# Changes to a minibinder against HoxW

The target is HoxW from Betaproteobacteria.

Target sequence: MRPLTSKPVLLLALGNESRGDDALGPLLARRLHAWLTSTGRDSAVEIIEEFQLQIEHTLDLKGRDLVLFVDAGEGTRPPFDFFAARAGATVGYTTHAVAPEALLGLYARVHAAAPPPAFILCLAGEGFELGEPLSATAATHLEAGFTFCQRLFDSPSLPSWQASCNEPIHVGRTPIA

Starting binder: MSKELEYFIAALAFLVRNGLGLSEEELREELRELLRDYFDDEEFDDFFEEFMRRYRRVKRRFR

Computed backbone of the complex, before any changes:
Amino acid sequence: MRPLTSKPVLLLALGNESRGDDALGPLLARRLHAWLTSTGRDSAVEIIEEFQLQIEHTLDLKGRDLVLFVDAGEGTRPPFDFFAARAGATVGYTTHAVAPEALLGLYARVHAAAPPPAFILCLAGEGFELGEPLSATAATHLEAGFTFCQRLFDSPSLPSWQASCNEPIHVGRTPIA
Amino acid sequence: MSKELEYFIAALAFLVRNGLGLSEEELREELRELLRDYFDDEEFDDFFEEFMRRYRRVKRRFR
């Protein structure tokens, strides 16, 4: 039994649902939570919604087997990107907002240990104005992201999540390697 | 770059590594000593109250 957390998989959804397509993260998290519950998977997965990450979220990461950050981005290739998050430089960010990669770097400073394996699902959004509803385009990206997450959470494991990063999600733009 | 970020990191690291068995009052006094060069007592008490508010919000998820 772990003293600070009981669930091996963490989903941290980021966004302000009052700001147009910045609602993508919270909306995906709520749909996934309903699906996890209805299919009996919710005991292994904790879902947290936040407007933005703060230093103390390093506590939420402790003892996890897998972490997924869900975010929205204007420059993100539609419908979404999925990739491993690497601990990044902790220099230069503010007291109020930390990127997922920076949070992983701060984890080591707080816990004196390597952070858990973490991944970013970034859904493509178009407009982020206060008071705007979710765009029709973002709604289609939300559907694609949700279907993808059903695959990730059907049998979550580090190898399966790594394999999902290594294959082109958008087959029409196959990288030349 | 805010020095408050660095003090918060130091406080959180201390709590996680050394402070989990301490009462809140014991933690307050240990952190006061740890950060004595950066705060007078009133400034420290303000910092500590905000630190504890943020810590408790997250801690409640681990019951």

All structures and binding effects are predictions from modelled interfaces, not measurements.

## R17W

In the starting binder, the initial reference, R17 hydrogen-bonds to the backbone of target R109 and V110. The R17W mutant is predicted to underperform it by far. No reliable pose emerges, but a bulky ring may fit poorly against this backbone.

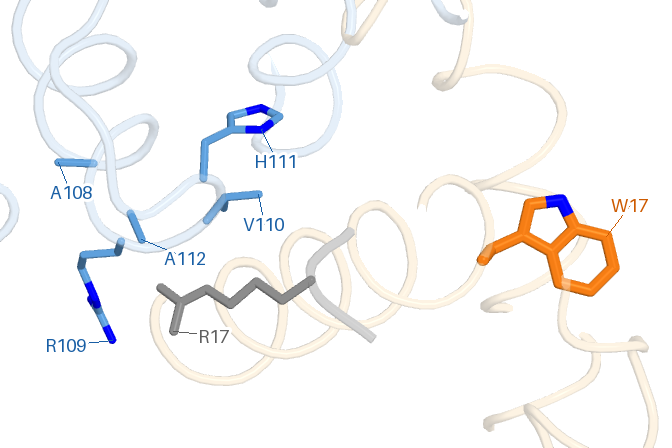
R17W overlaid on the reference pose near target R109 and V110, with the old side chain gray, the new orange and target residues blue. Each close-up shows one of several predicted models, with close polar atoms joined by dashes; the text follows the consensus of the predictions, so the two can differ.

## M1Y+A13M+V58W

Binder M1 grazes target Y93, A13 contacts target V110, and V58 rests on target E56 and L59. With M1Y+A13M+V58W, modelled association deteriorates. M13 keeps its contact, while Y1 and W58 hydrogen-bond to target R109 and D60, respectively. However, I9 leaves target I55 and R17 loses its bond to target V110, suggesting that added bulk unsettles helix 1.

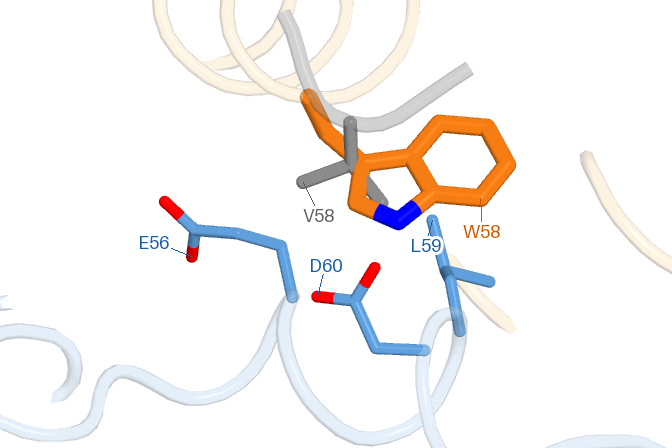
V58W beside target E56, L59 and D60.

## E6K+R61Y

Binder E6 forms a salt bridge with target R109, while R61 pairs with target E50 and D60 and touches I48. The E6K+R61Y mutant is predicted to be a much weaker binder. The pose shifts, K6 has no stable partner, and Y61 meets target R2. Lost charge pairing is the likely cause.

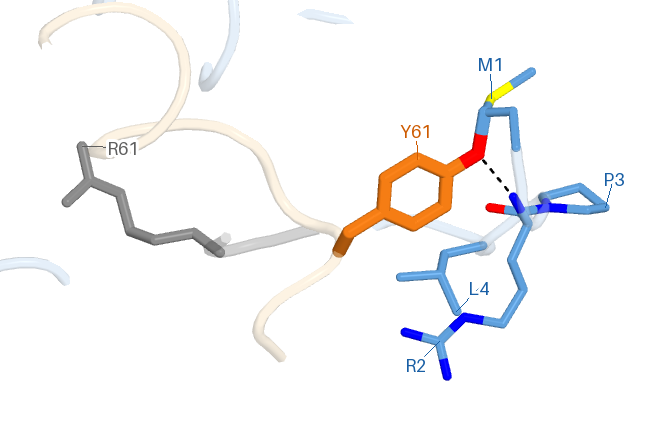
R61Y near target R2, with the reference overlaid on the new pose.

## S2K+I9L+V16A

Binder S2 lacks a steady partner, I9 contacts target I55, L106 and R109, and V16 contacts target V110 and H111. In S2K+I9L+V16A, predicted recognition is poorer than in the reference. L9 loses target R109 and A16 only skims the surface, so thinner hydrophobic packing may be responsible.

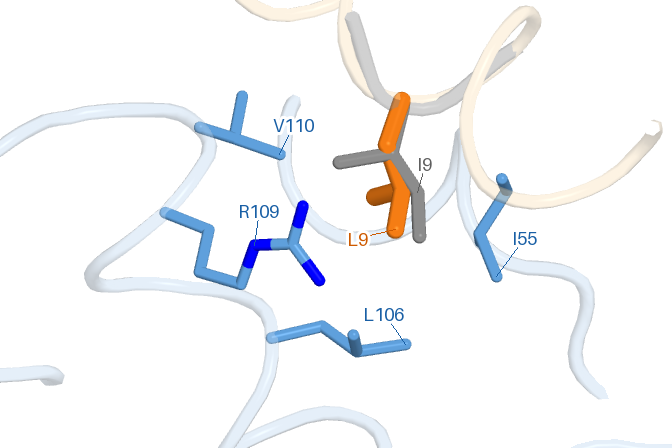
I9L among target I55, L106 and R109.

## S2H+I9L+R17F

This mutant alters the free S2, the packed I9 and the backbone-binding R17. S2H+I9L+R17F is predicted to fall far short of the reference. Its pose is uncertain, as with R17W, which casts suspicion on an aromatic residue at 17 without isolating it.

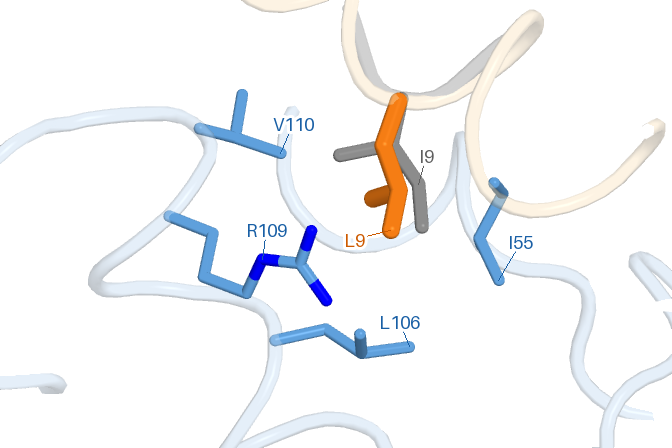
I9L with target I55, L106 and V110.

## A13R+D46R

Binder A13 touches target V110, while D46 in helix 3 makes no lasting contact. With A13R+D46R, computed association improves, and this becomes the reference. R13 takes over from R17 in bonding to the backbone of target R109, despite the like charge nearby, and R46 stays free. Binder L5 trades target I55 for L106, and F8 gains target T95. Neither change can be credited alone.

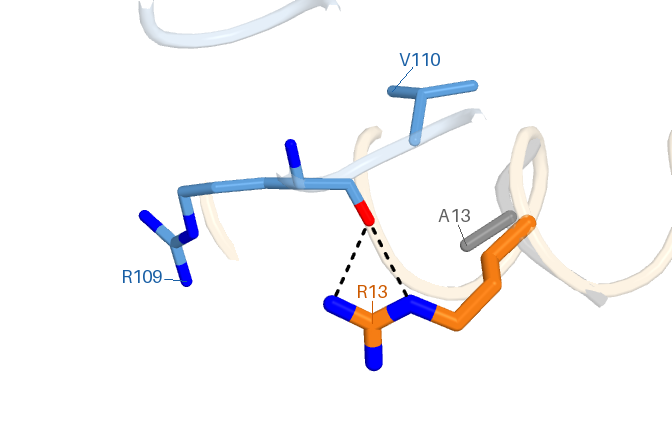
A13R beside target R109 and V110.

## R36K+F62M+R63Q

Binder R36 in helix 2 has no steady partner, F62 lies against target L4 and L59, and R63 brushes target T5. R36K+F62M+R63Q is predicted to be the stronger binder and is carried forward. Q63 packs against target R2, which M62 grazes, and binder E4 gains target T95. Removing a positive charge near target R2 may help.

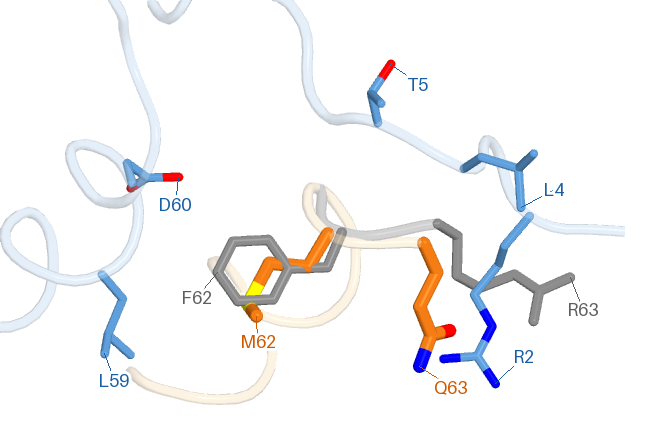
F62M+R63Q near target R2, L4, T5 and L59.

## L5F+R54E

Binder L5 contacts target T95 and L106, while R54 in helix 3 pairs with target E56 and hydrogen-bonds to T95. In L5F+R54E, predicted recognition is far poorer. The mutant cannot be placed reliably. E54 would plausibly repel target E56, though F5 may also crowd the interface.

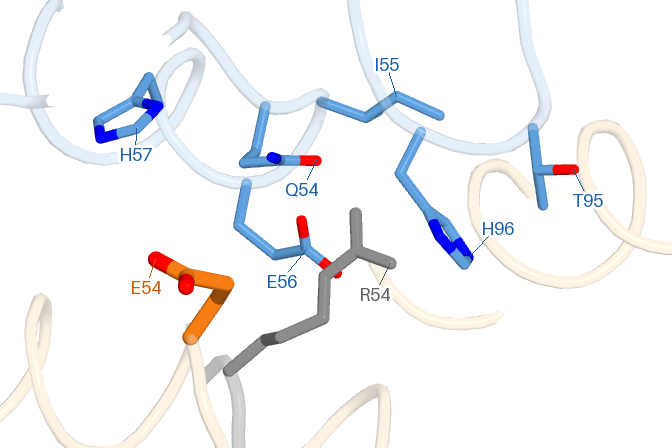
R54E near target E56 and T95.

## R13D

Binder R13 donates a hydrogen bond to the backbone of target R109. R13D is predicted to underperform the reference severely. D13 hardly reaches target R109 and V110, and binder E4 and L5 lose contacts. Aspartate cannot donate that bond, and its charge probably suits the nearby backbone carbonyls poorly.

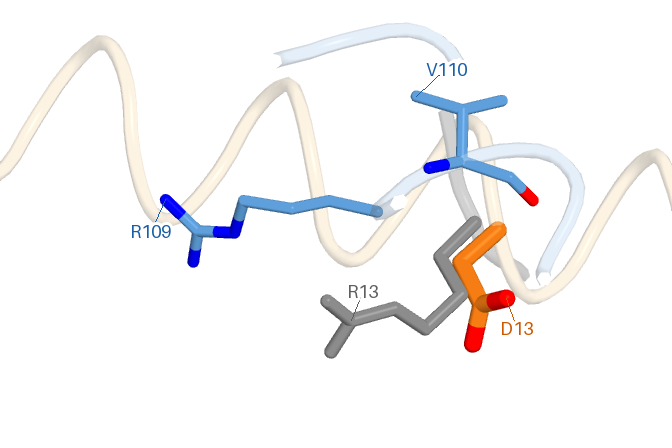
R13D beside target R109 and V110.

## M1L+R57K

Binder M1 rests on target T90, and R57 pairs with target E50. With M1L+R57K, modelled association seems to hold, and the reference stays. Both interactions survive, consistent with changes that preserve hydrophobicity and charge.

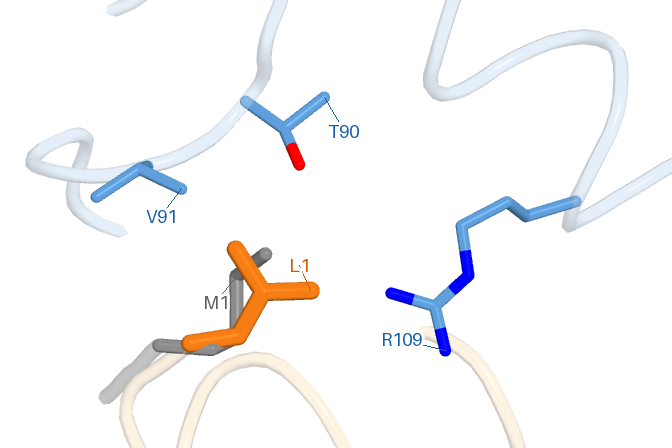
M1L near target T90.

## M1S+E4L+L12V

Binder M1 and E4 touch target T90 and T95, respectively, while L12 sits among target I55, E56, L59 and V110. M1S+E4L+L12V is predicted to be the weaker binder. S1 and L4 disengage, V12 loses target E56, and binder L5 and F8 also shed contacts. Looser packing along helix 1 probably explains the decline.

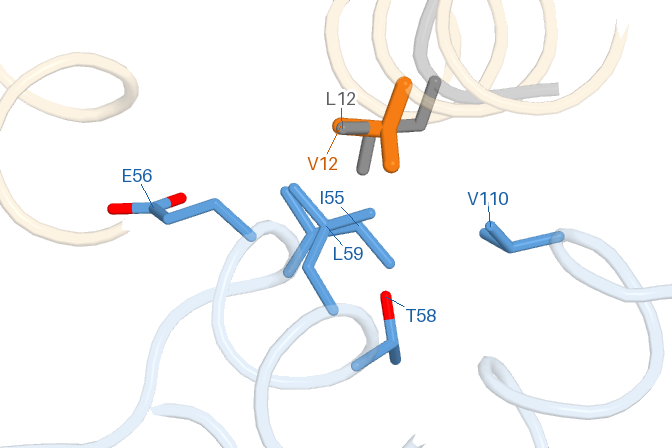
L12V among target I55, E56, L59 and V110.

## F8S+I9W+R13M

Binder F8 contacts target I55 and T95, I9 lies against target I55, L106 and R109, and R13 bonds to the target backbone. In F8S+I9W+R13M, computed recognition is far poorer. Without a dependable pose, a cavity at 8 and crowding at 9 remain only plausible explanations.

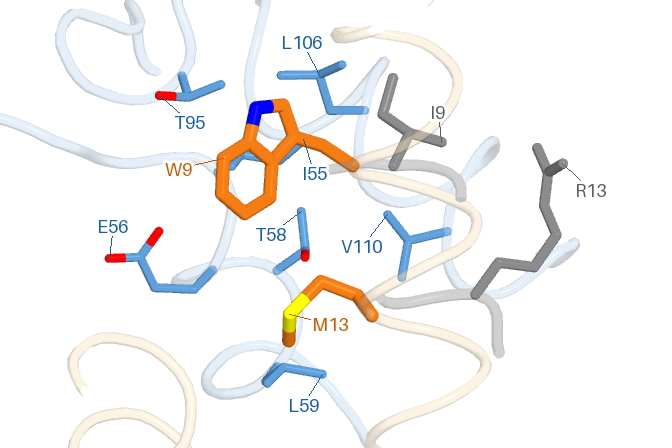
I9W+R13M overlaid on the reference pose near target I55, L106 and V110.

## F8W

Binder F8 lays its ring against target I55 and T95. F8W is predicted to outperform the reference and replaces it. W8 keeps both partners and binder E4 gains a hydrogen bond to target T95, although E6 loses its salt bridge and I9 leaves target I55. The larger ring probably covers this patch more fully.

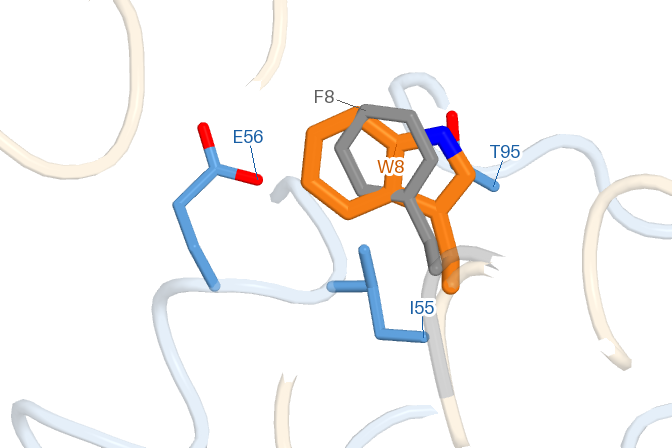
F8W against target I55 and T95.

## R13A+L20M

Binder R13 bonds to the backbone of target R109, and loop residue L20 touches target M1. With R13A+L20M, predicted association holds, and the reference is kept. A13 contacts target V110, while M20 skims target L59. Arginine thus appears dispensable at 13, perhaps because charge repulsion offsets its hydrogen bond.

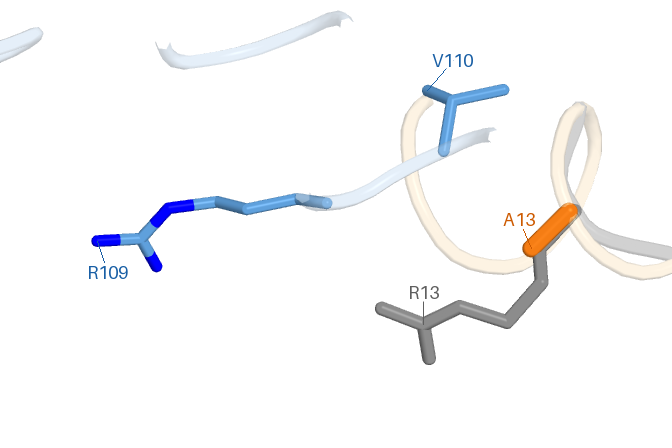
R13A beside target R109 and V110.

## R13E+R54T

Binder R13 engages target R109, while R54 holds target E56 and T95. R13E+R54T is predicted to bind far more weakly. E13 forms a salt bridge with target R109 and T54 touches target E56 and L59, but the pose shifts. Binder R61 loses target I48 and E50, and the binder's own E50 approaches target E56. Disrupted charge pairing along helix 3 likely outweighs the new bridge.

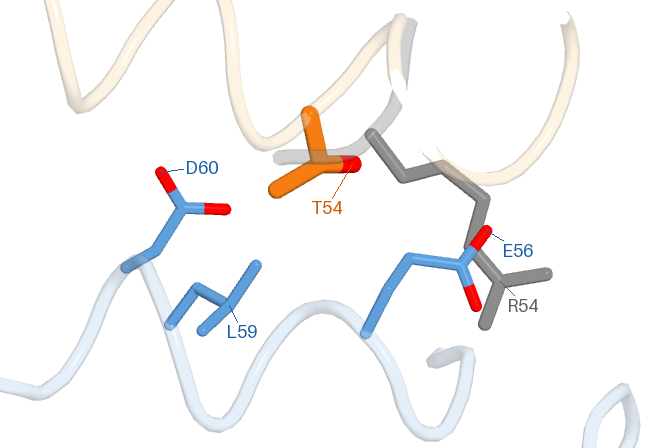
R54T near target E56 and L59, with the reference overlaid on the new pose.

## M62Y

Binder M62, at the end of helix 3, lightly touches target T5 and L59. In M62Y, predicted recognition about equals that of the reference, which is retained. Y62 contacts target T5 and E46 and hydrogen-bonds to target D60 and R64. Why these additions bring no gain is unclear.

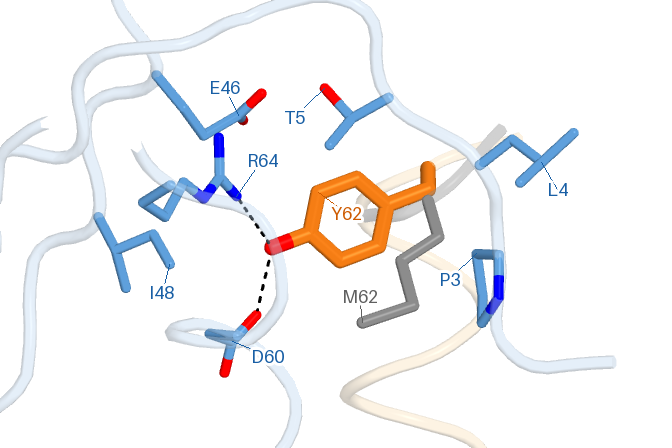
M62Y among target T5, E46, D60 and R64.

## L15I+R57K

Binder L15 grazes target L59, and R57 pairs with target E50. L15I+R57K is predicted to perform like the reference and is not adopted. Neither new residue keeps a stable contact, while I9 gains target V110, suggesting that both changed positions are peripheral.

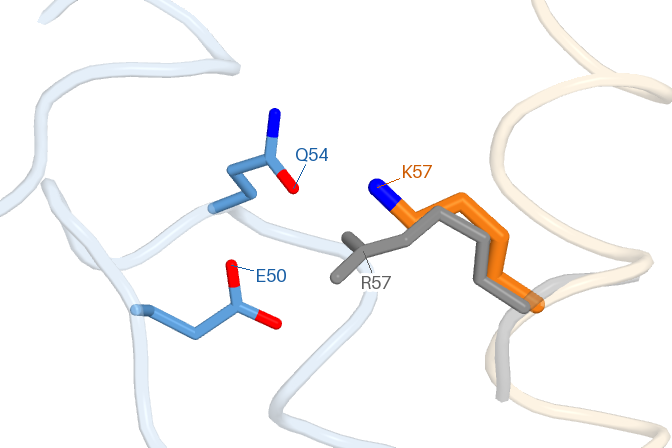
R57K near target E50 and Q54.

## V16P+R17E

Binder V16 contacts target V110 and H111, whereas R17 now lacks a steady partner. With V16P+R17E, modelled association deteriorates. P16 only brushes target H111, E17 stays free, and I9 trades target L106 for V110. Proline may distort helix 1, although the charge reversal could contribute.

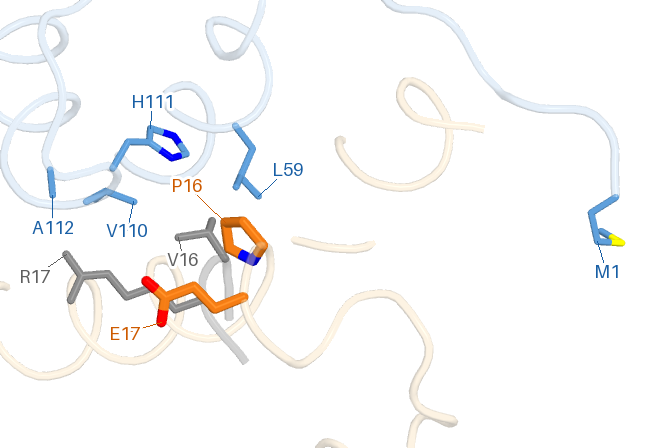
V16P+R17E near target V110 and H111.

## Final design and target preferences

The best design carries F8W+A13R+R36K+D46R+F62M+R63Q and is predicted to bind far better than the start, through a confidently modelled interface.

Final sequence: MSKELEYWIAALRFLVRNGLGLSEEELREELRELLKDYFDDEEFDRFFEEFMRRYRRVKRRMQ

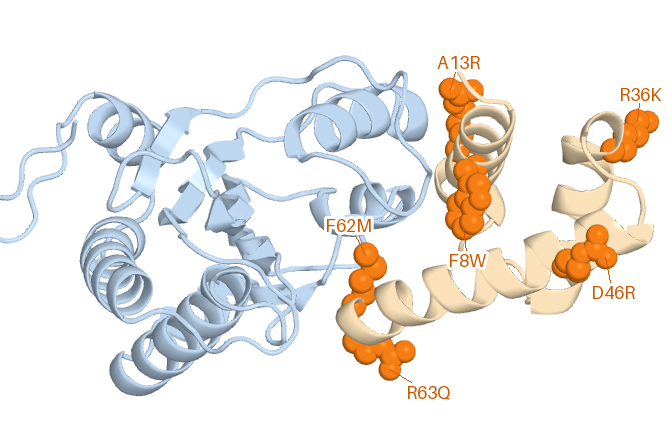
The final complex, with the target pale blue, the binder pale orange and changed side chains as orange spheres.

The predictions favor a hydrophobic face on binder helix 1, with tryptophan at 8 against target I55 and T95, and aliphatic I9, L12 and V16 covering the patch around target L59, L106 and V110. On helix 3, they favor arginines at 54 and 61 facing target E56, E50 and D60, with compact V58 between them. Much of this rests on combined changes, whereas the benefit of W8 is isolated.

Binder positions 57 and 62 appear tolerant, and 13 accepts arginine or alanine. The predictions disfavor acidic residues at 13, aromatics at 17, proline at 16, smaller side chains on the hydrophobic face, and loss of the positive charges at 54 and 61.